# Variants of a minibinder against a DUF4920 protein

The target was a DUF4920 domain-containing protein from Flavobacteriia.

Target sequence: MKTYLPLFFIIFSIIGCKETQKETDIPAVNDEQVEEMAYMSYGSKITAENAISTAELFEKYQTLTDSDTIQVKVKSEILDVCPKKGCWVKMAVGSDTTRVMFKDYGFFLPKNGKGKEVVFEGKVYKSITDVETLRHYAEDAGKSQEEIEKINEPETSYTFIADGALVEEFENPDVEMPAEESASE

Starting binder sequence: DPAVERAHELIAEMIESGAEKNPDNLEDYPRLVRVMMILDELEDDEAYDEIFDQFYEMFEARRRQ

A model of the two together, with the target as the first chain:
Amino acid sequence: MKTYLPLFFIIFSIIGCKETQKETDIPAVNDEQVEEMAYMSYGSKITAENAISTAELFEKYQTLTDSDTIQVKVKSEILDVCPKKGCWVKMAVGSDTTRVMFKDYGFFLPKNGKGKEVVFEGKVYKSITDVETLRHYAEDAGKSQEEIEKINEPETSYTFIADGALVEEFENPDVEMPAEESASE
Amino acid sequence: DPAVERAHELIAEMIESGAEKNPDNLEDYPRLVRVMMILDELEDDEAYDEIFDQFYEMFEARRRQ
Repeated sequence: MKTYLPLFFIIFSIIGCKETQKETDIPAVNDEQVEEMAYMSYGSKITAENAISTAELFEKYQTLTDSDTIQVKVKSEILDVCPKKGCWVKMAVGSDTTRVMFKDYGFFLPKNGKGKEVVFEGKVYKSITDVETLRHYAEDAGKSQEEIEKINEPETSYTFIADGALVEEFENPDVEMPAEESASE
Repeated sequence: DPAVERAHELIAEMIESGAEKNPDNLEDYPRLVRVMMILDELEDDEAYDEIFDQFYEMFEARRRQ
């Protein structure tokens, strides 16, 4: 019943100095960068400029073969984040989803980032999982022999390996730190 | 546990192929994806942490190069 003391002491709401000049200010003239979008940056530094849409990315998917990769910068929305470490996310591309992984696991995204706008820059990799492997997965998942026998076609998926990401700024991002996850105290 | 054993095997294969020294090695992407799919469906937290630590250590060795 005791041990619940969250130490959350951020006291910084300092709005002074600017309360002069009450009505003559034209806010639309300044702070255009602040008004557009604030991002949290992860991994390699990138910009949001010239990011393609997910619709454009979907079109590029149609041209990929098994041996192809393409370099892409895409603006999207985070559909899902790995709940354990934030080491992958999913984004919608057309009617499908694409798994986003982070280069060398050098950075992770906030586990509570679902629903946020994101810009990724990296490579897209097409993956085909053959029937034998799919059936093995079904066995490991406890599927019935009848369900396994219905698996007769390979499955295509796409993986984005991100070098860097910009995530729409939000309060209290839950970012996992690999060193804390492996700390043996 | 077949899934856990398979994940460890895939990581060992990536180490042998030199994936830890070449992050853009396309031949290892299928193995990377499969390890991630296994971790995504794994409910055993201890097994998850063991597999993830092995996987992460592989990439840390590359960063030291």

Every structure and every effect on binding described here came from computation, with nothing measured at the bench.

## N25Y

The starting binder was our first template, the design to beat. Its N25 sat in a loop, without lasting contact with the target. For the N25Y variant, predicted affinity held steady. The new ring only grazed target K103, D104 and I161, probably too lightly to matter, and the edit was dropped.

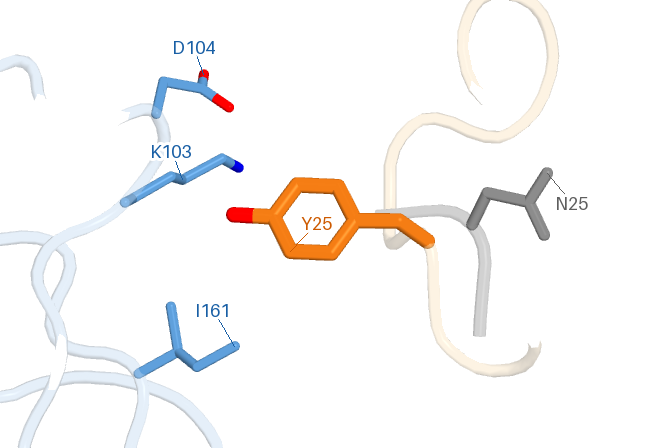
Here is N25Y, with the old side chain in gray, the new one in orange, and target K103, D104 and I161 in blue. Only one of the repeated predictions is pictured each time, with dashes for its possible hydrogen bonds; the text follows the consensus of the predictions, so the two can differ.

## D45Q

Over in helix 3, binder D45 formed a salt bridge with target K84. Carrying D45Q, the binder made a predicted interaction that matched the template's. Neutral glutamine merely brushed K84, which suggested that the bridge was worth little. D45 stayed.

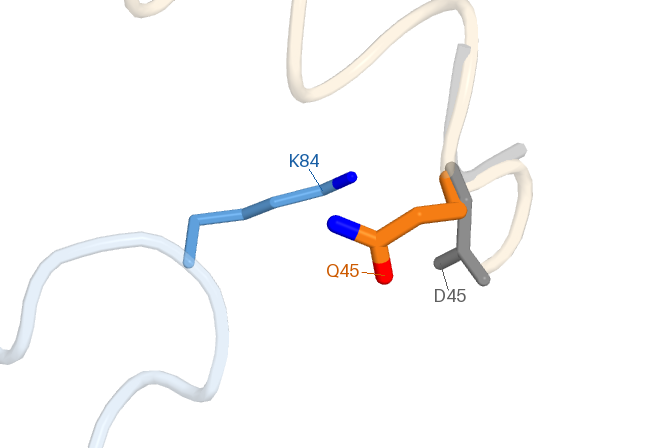
Here is D45Q beside target K84, with the old binder laid onto the new pose.

## P30V

Binder P30, in helix 2, rested against target Y125. The modeled complex suggested that P30V left binding unchanged from the template. Valine just reached target S127, while contacts elsewhere came and went, perhaps canceling out. The template kept its proline.

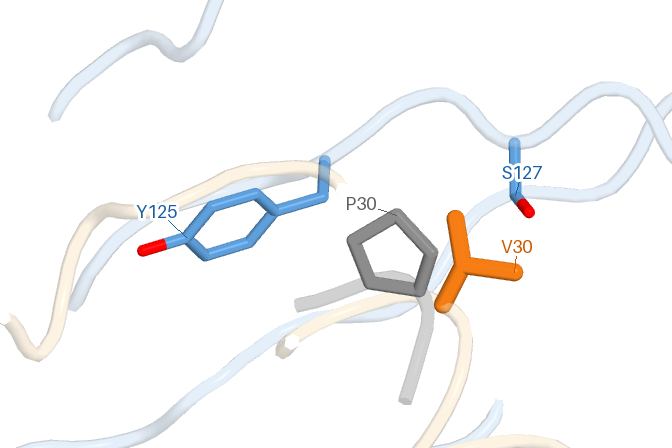
We see P30V with target Y125 and S127.

## M36D+F55L

This variant changed both binder M36, which lay against target W88, M101 and Y105 from helix 2, and binder F55, which met Y105 from helix 3. Now, when it came to M36D+F55L, predicted binding got better, and this became the template.

L55 still leaned on target Y105. D36 kept the contact with target M101 and formed a salt bridge with target R99. Giving that arginine a polar partner plausibly helped, but this comparison alone could not divide the credit between the edits.

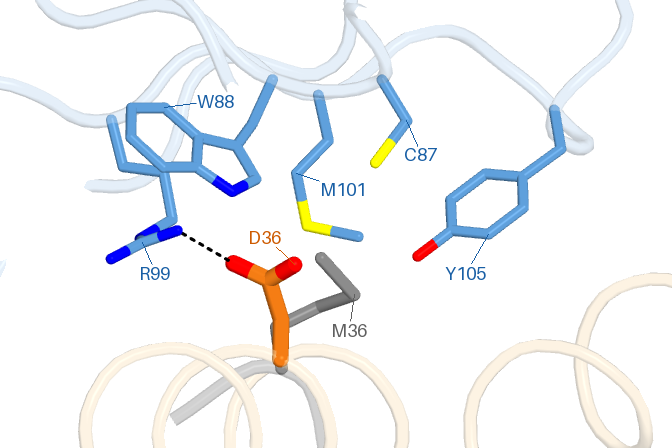
This is M36D among target C87, W88, R99, M101 and Y105.

## D45K

Next came a charge reversal at binder D45, the salt-bridge partner of target K84. For the D45K variant, computed affinity stayed about level. Lysine found no stable partner, so again the bridge looked dispensable, as solvent-exposed ion pairs often are. The edit was not kept.

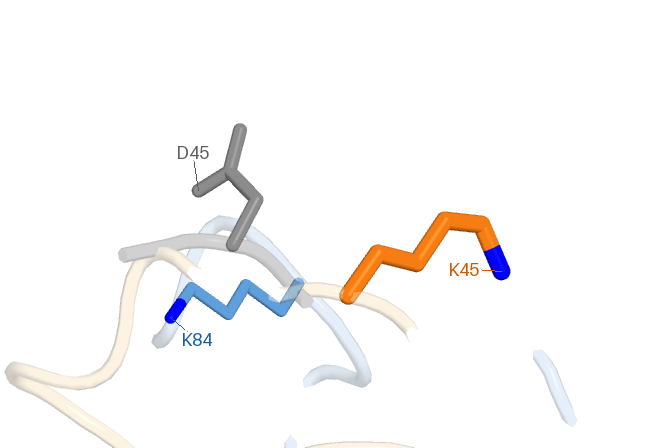
Here is D45K with target K84.

## A3L

Let's move to helix 1, where binder A3 only skimmed target D140. With A3L, the binder formed an interaction predicted to be stronger than the template's. Leucine settled against target D140 and A141, its longer side chain presumably covering surface that alanine could not reach. Elsewhere, binder D24 gained a salt bridge to target K123, and binder Y56 lost touch with target Y105. A3L was carried forward.

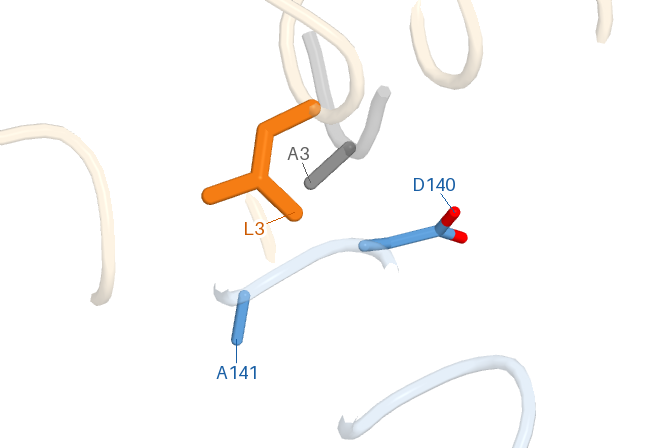
We see A3L beside target D140 and A141.

## D36E

By now, binder D36 paired with target R99, touched M101 and hydrogen-bonded to Y105. The model suggested that D36E, one methylene longer, did not change binding. Glutamate preserved those interactions and added packing against target W88 and Y105. The site apparently accepted either acid, and the extra contact bought nothing overall. Aspartate remained.

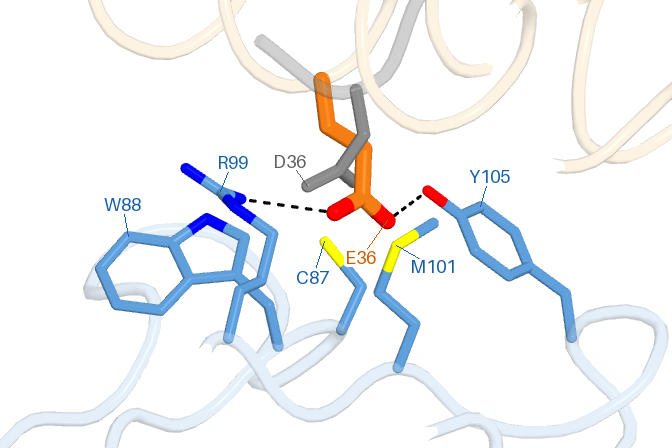
This is D36E among target C87, W88, R99, M101 and Y105.

## M58L

Binder M58, in helix 3, had no persistent contact with the target. As for M58L, predicted binding got better, and the edit joined the template.

Leucine had no persistent contact either, so direct interactions did not explain the gain. Around it, binder Y29 gained a hydrogen bond to target Y125, and binder Y56 and R63 met target Y105 and D104, respectively, while other contacts disappeared. Leucine may have subtly changed how the helix sat.

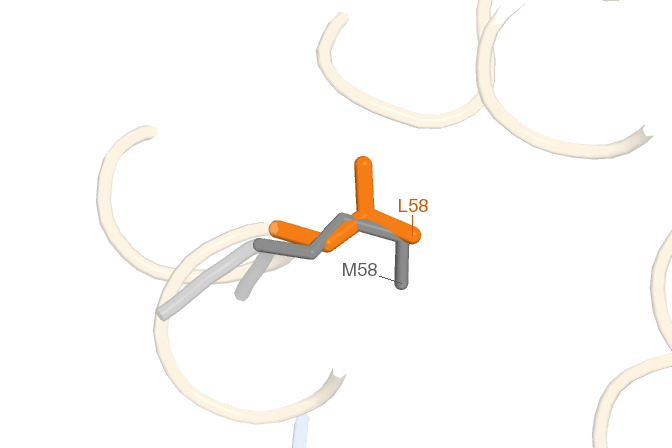
Here is M58L, with no target residue near enough to draw.

## V33Y+R34E

These edits changed neighbors in helix 2, where binder V33 rested on target T159 and binder R34 on target Y137. For the V33Y+R34E variant, predicted affinity declined sharply, and the template stood.

Y33 touched target R99 and T159, and E34 lay against target Y137 and hydrogen-bonded to it. Binder L3, however, came away from target D140. The ring may have been too bulky, or the new acid unwelcome near D140; the pair could not tell us which edit was responsible.

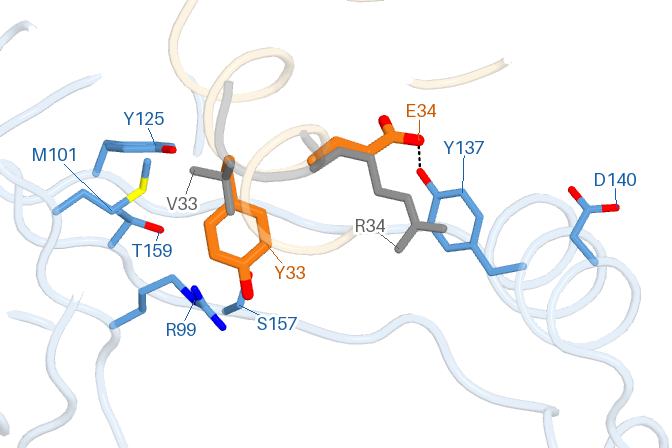
We see V33Y+R34E with target residues including R99, Y137, D140 and T159.

## D36S+R62Q

Here both edits removed a charge: binder D36 had a salt bridge to target R99, and binder R62, in helix 3, had one to target D104. Carrying D36S+R62Q, the binder matched the template in predicted strength.

S36 hydrogen-bonded to target R99, including through the backbone, and still touched M101. Q62 stayed against target D104. A small polar residue could apparently stand in for the acid at 36, although the two edits might have offset each other. Neither was kept.

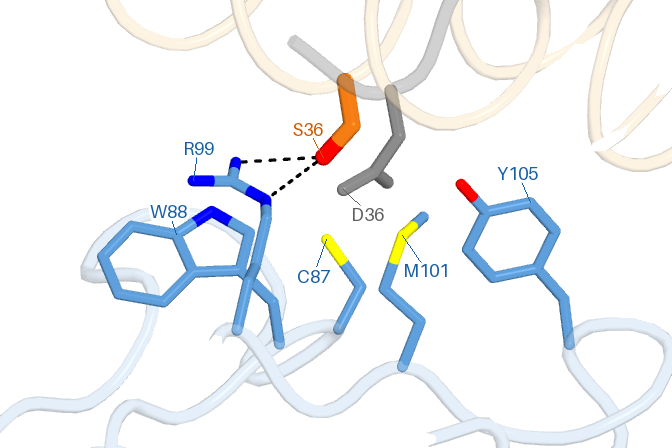
This is D36S among target C87, W88, R99, M101 and Y105.

## R6N+D45E

In helix 1, binder R6 hydrogen-bonded to target H136 and lay against D140 in a salt bridge, while binder D45 still paired with target K84. The modeled complex suggested that R6N+D45E left binding about the same. N6 made no lasting contact and E45 only grazed K84, so these ion pairs seemed to contribute little. The template was unchanged.

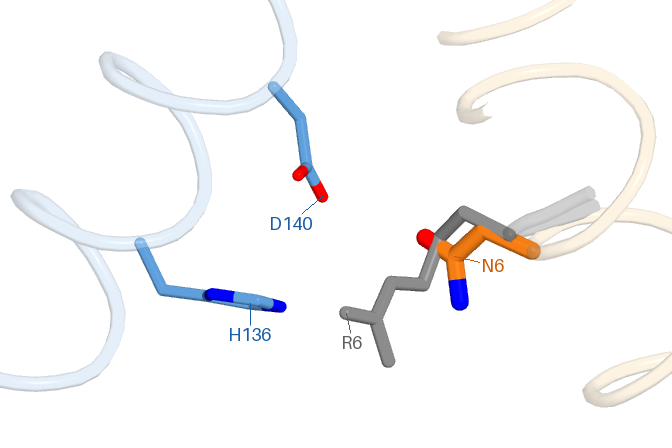
Here is R6N with target H136 and D140.

## D36M

This edit put the original methionine back in place of binder D36, the partner of target R99, M101 and Y105. When it came to D36M, predicted binding got much worse, and aspartate stayed.

Methionine nestled against target W88 and M101 but offered no polar bonds to R99 or Y105, the likely reason for the loss. With binder L55 still present, this variant isolated position 36 and supported its part in the earlier gain.

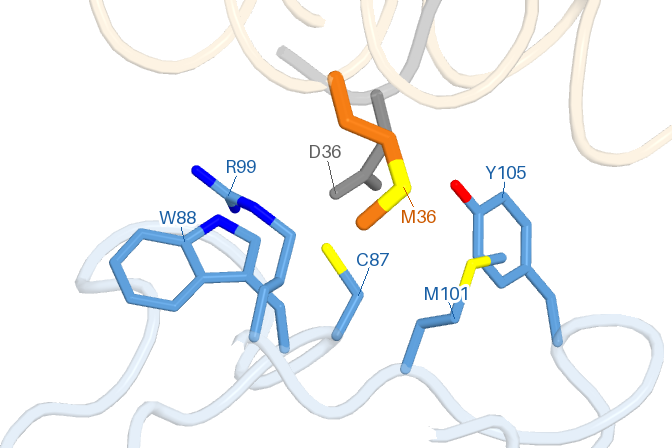
We see D36M among target C87, W88, R99, M101 and Y105.

## D36Q

What about an amide in place of binder D36, the acid facing target R99? For the D36Q variant, computed affinity fell steeply, and the edit was dropped.

Glutamine hydrogen-bonded to target R99, Y105 and the backbone of C87, and touched W88, so hydrogen bonds alone were evidently not enough. Recall that glutamate was tolerated, as was serine in its paired variant. Perhaps a longer side chain paid its way here only when negatively charged.

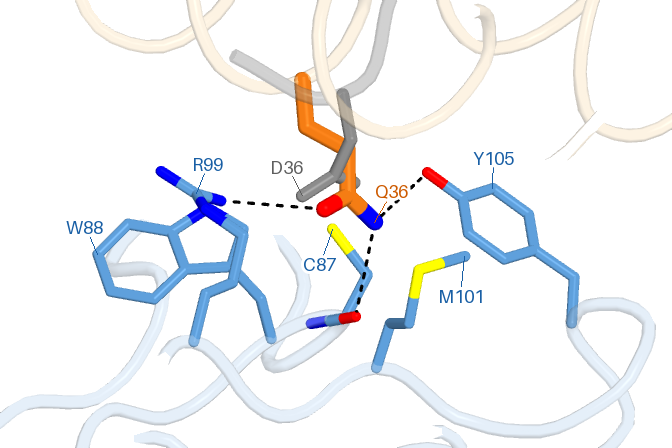
This is D36Q among target C87, W88, R99, M101 and Y105.

## R34V

Binder R34, lying against target Y137, was now changed on its own. With R34V, the binder formed a far weaker predicted interaction than the template did. Valine scarcely reached target T129, T133 and Y137, and was probably too short to replace arginine along the ring. R34 stayed. This also made R34E a suspect in the earlier pair, without clearing V33Y.

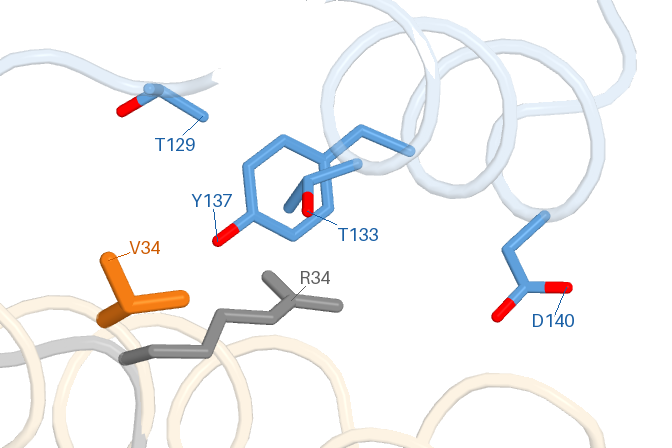
Here is R34V with target T129, T133, Y137 and D140.

## L55Y

Back in helix 3, binder L55 leaned on target Y105. The model suggested that L55Y greatly loosened binding relative to the template. Tyrosine touched the same residue, so the contacts gave no explanation. Its bulk or its hydroxyl may have been hard to accommodate. Leucine was retained.

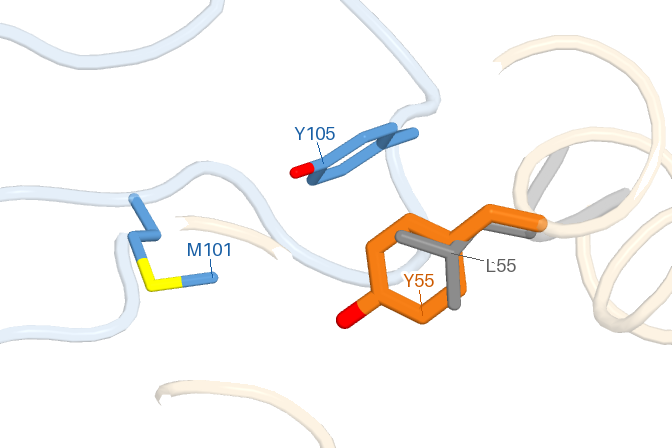
We see L55Y beside target M101 and Y105.

## R63K

Near the end of helix 3, binder R63 lay against target D104 and G106 and hydrogen-bonded to the D104 backbone. With R63K, predicted binding got far worse, and arginine stayed.

Lysine kept the charge but held no steady contact. Binder L26 and Y29 also lost interactions with target Y125, as did binder Y56 with target Y105. The likely lesson was that this target loop suited arginine's flat, hydrogen-bonding guanidinium group, which charge alone could not replace.

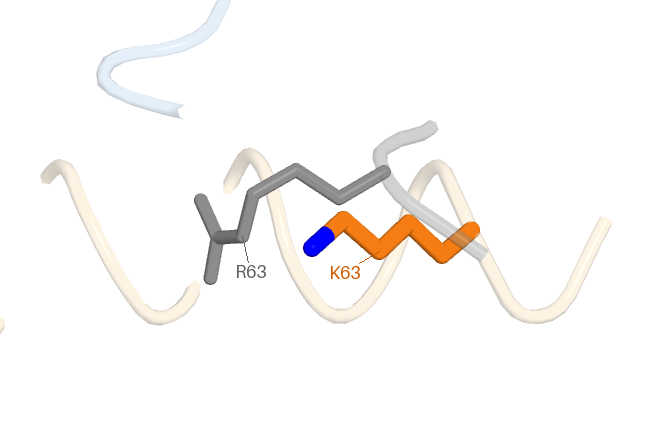
This is R63K, with the old binder laid onto the new pose and no target residue close enough to draw.

## Y29I

In helix 2, binder Y29 touched target Y125 and I161 and hydrogen-bonded to Y125. For the Y29I variant, predicted affinity improved, and the edit was kept. Isoleucine retained only the packing against Y125, so the contacts did not account for the gain. A compact nonpolar side chain may simply have fitted more comfortably.

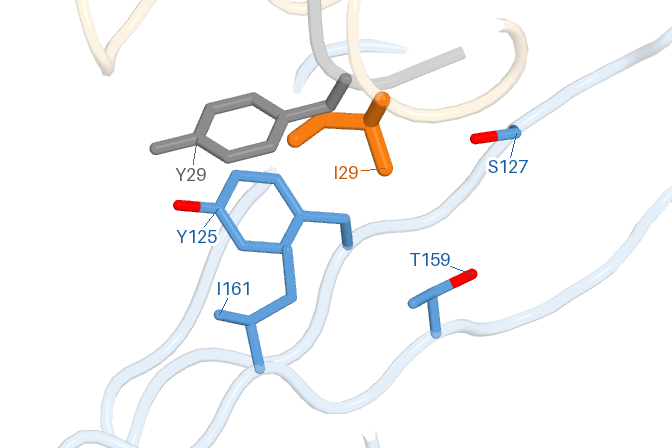
Here is Y29I with target Y125, S127, T159 and I161.

## A3L+Y29I+M36D+F55L+M58L

The best design of the series carried these five edits, and its predicted binding was far better than that of the starting binder, with a confidently modeled interface.

Final binder sequence: DPLVERAHELIAEMIESGAEKNPDNLEDIPRLVRVDMILDELEDDEAYDEIFDQLYELFEARRRQ

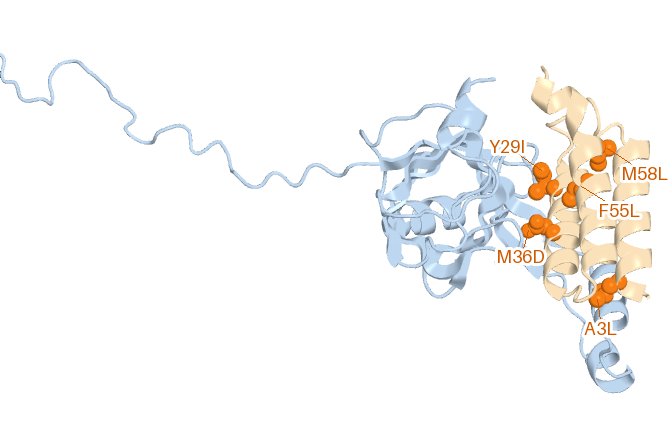
This is the whole final complex, with the target in pale blue, the binder in pale orange, and side chains that differ from the start as orange spheres.

So what did this target want? In binder helix 2, the predictions favored an acid at 36, facing target R99 and Y105, with serine tolerated alongside R62Q. They favored arginine at 34 against target Y137, and isoleucine over tyrosine at 29 against target Y125. In helix 3, they favored arginine at 63 for target D104 and G106, leucine over tyrosine at 55, and leucine at 58 despite its lack of steady contact. In helix 1, leucine at 3 was preferred beside target D140.

Binder D40 also met target W88 and R99, and the binder's aromatic Y48, F52, Y56 and F59 lined the target loops, though none of these was varied. The salt bridges from binder positions 6, 45 and 62 appeared negotiable.

The predictions argued against methionine or glutamine at binder position 36, valine at 34, tyrosine at 55, lysine at 63, and the combination V33Y+R34E.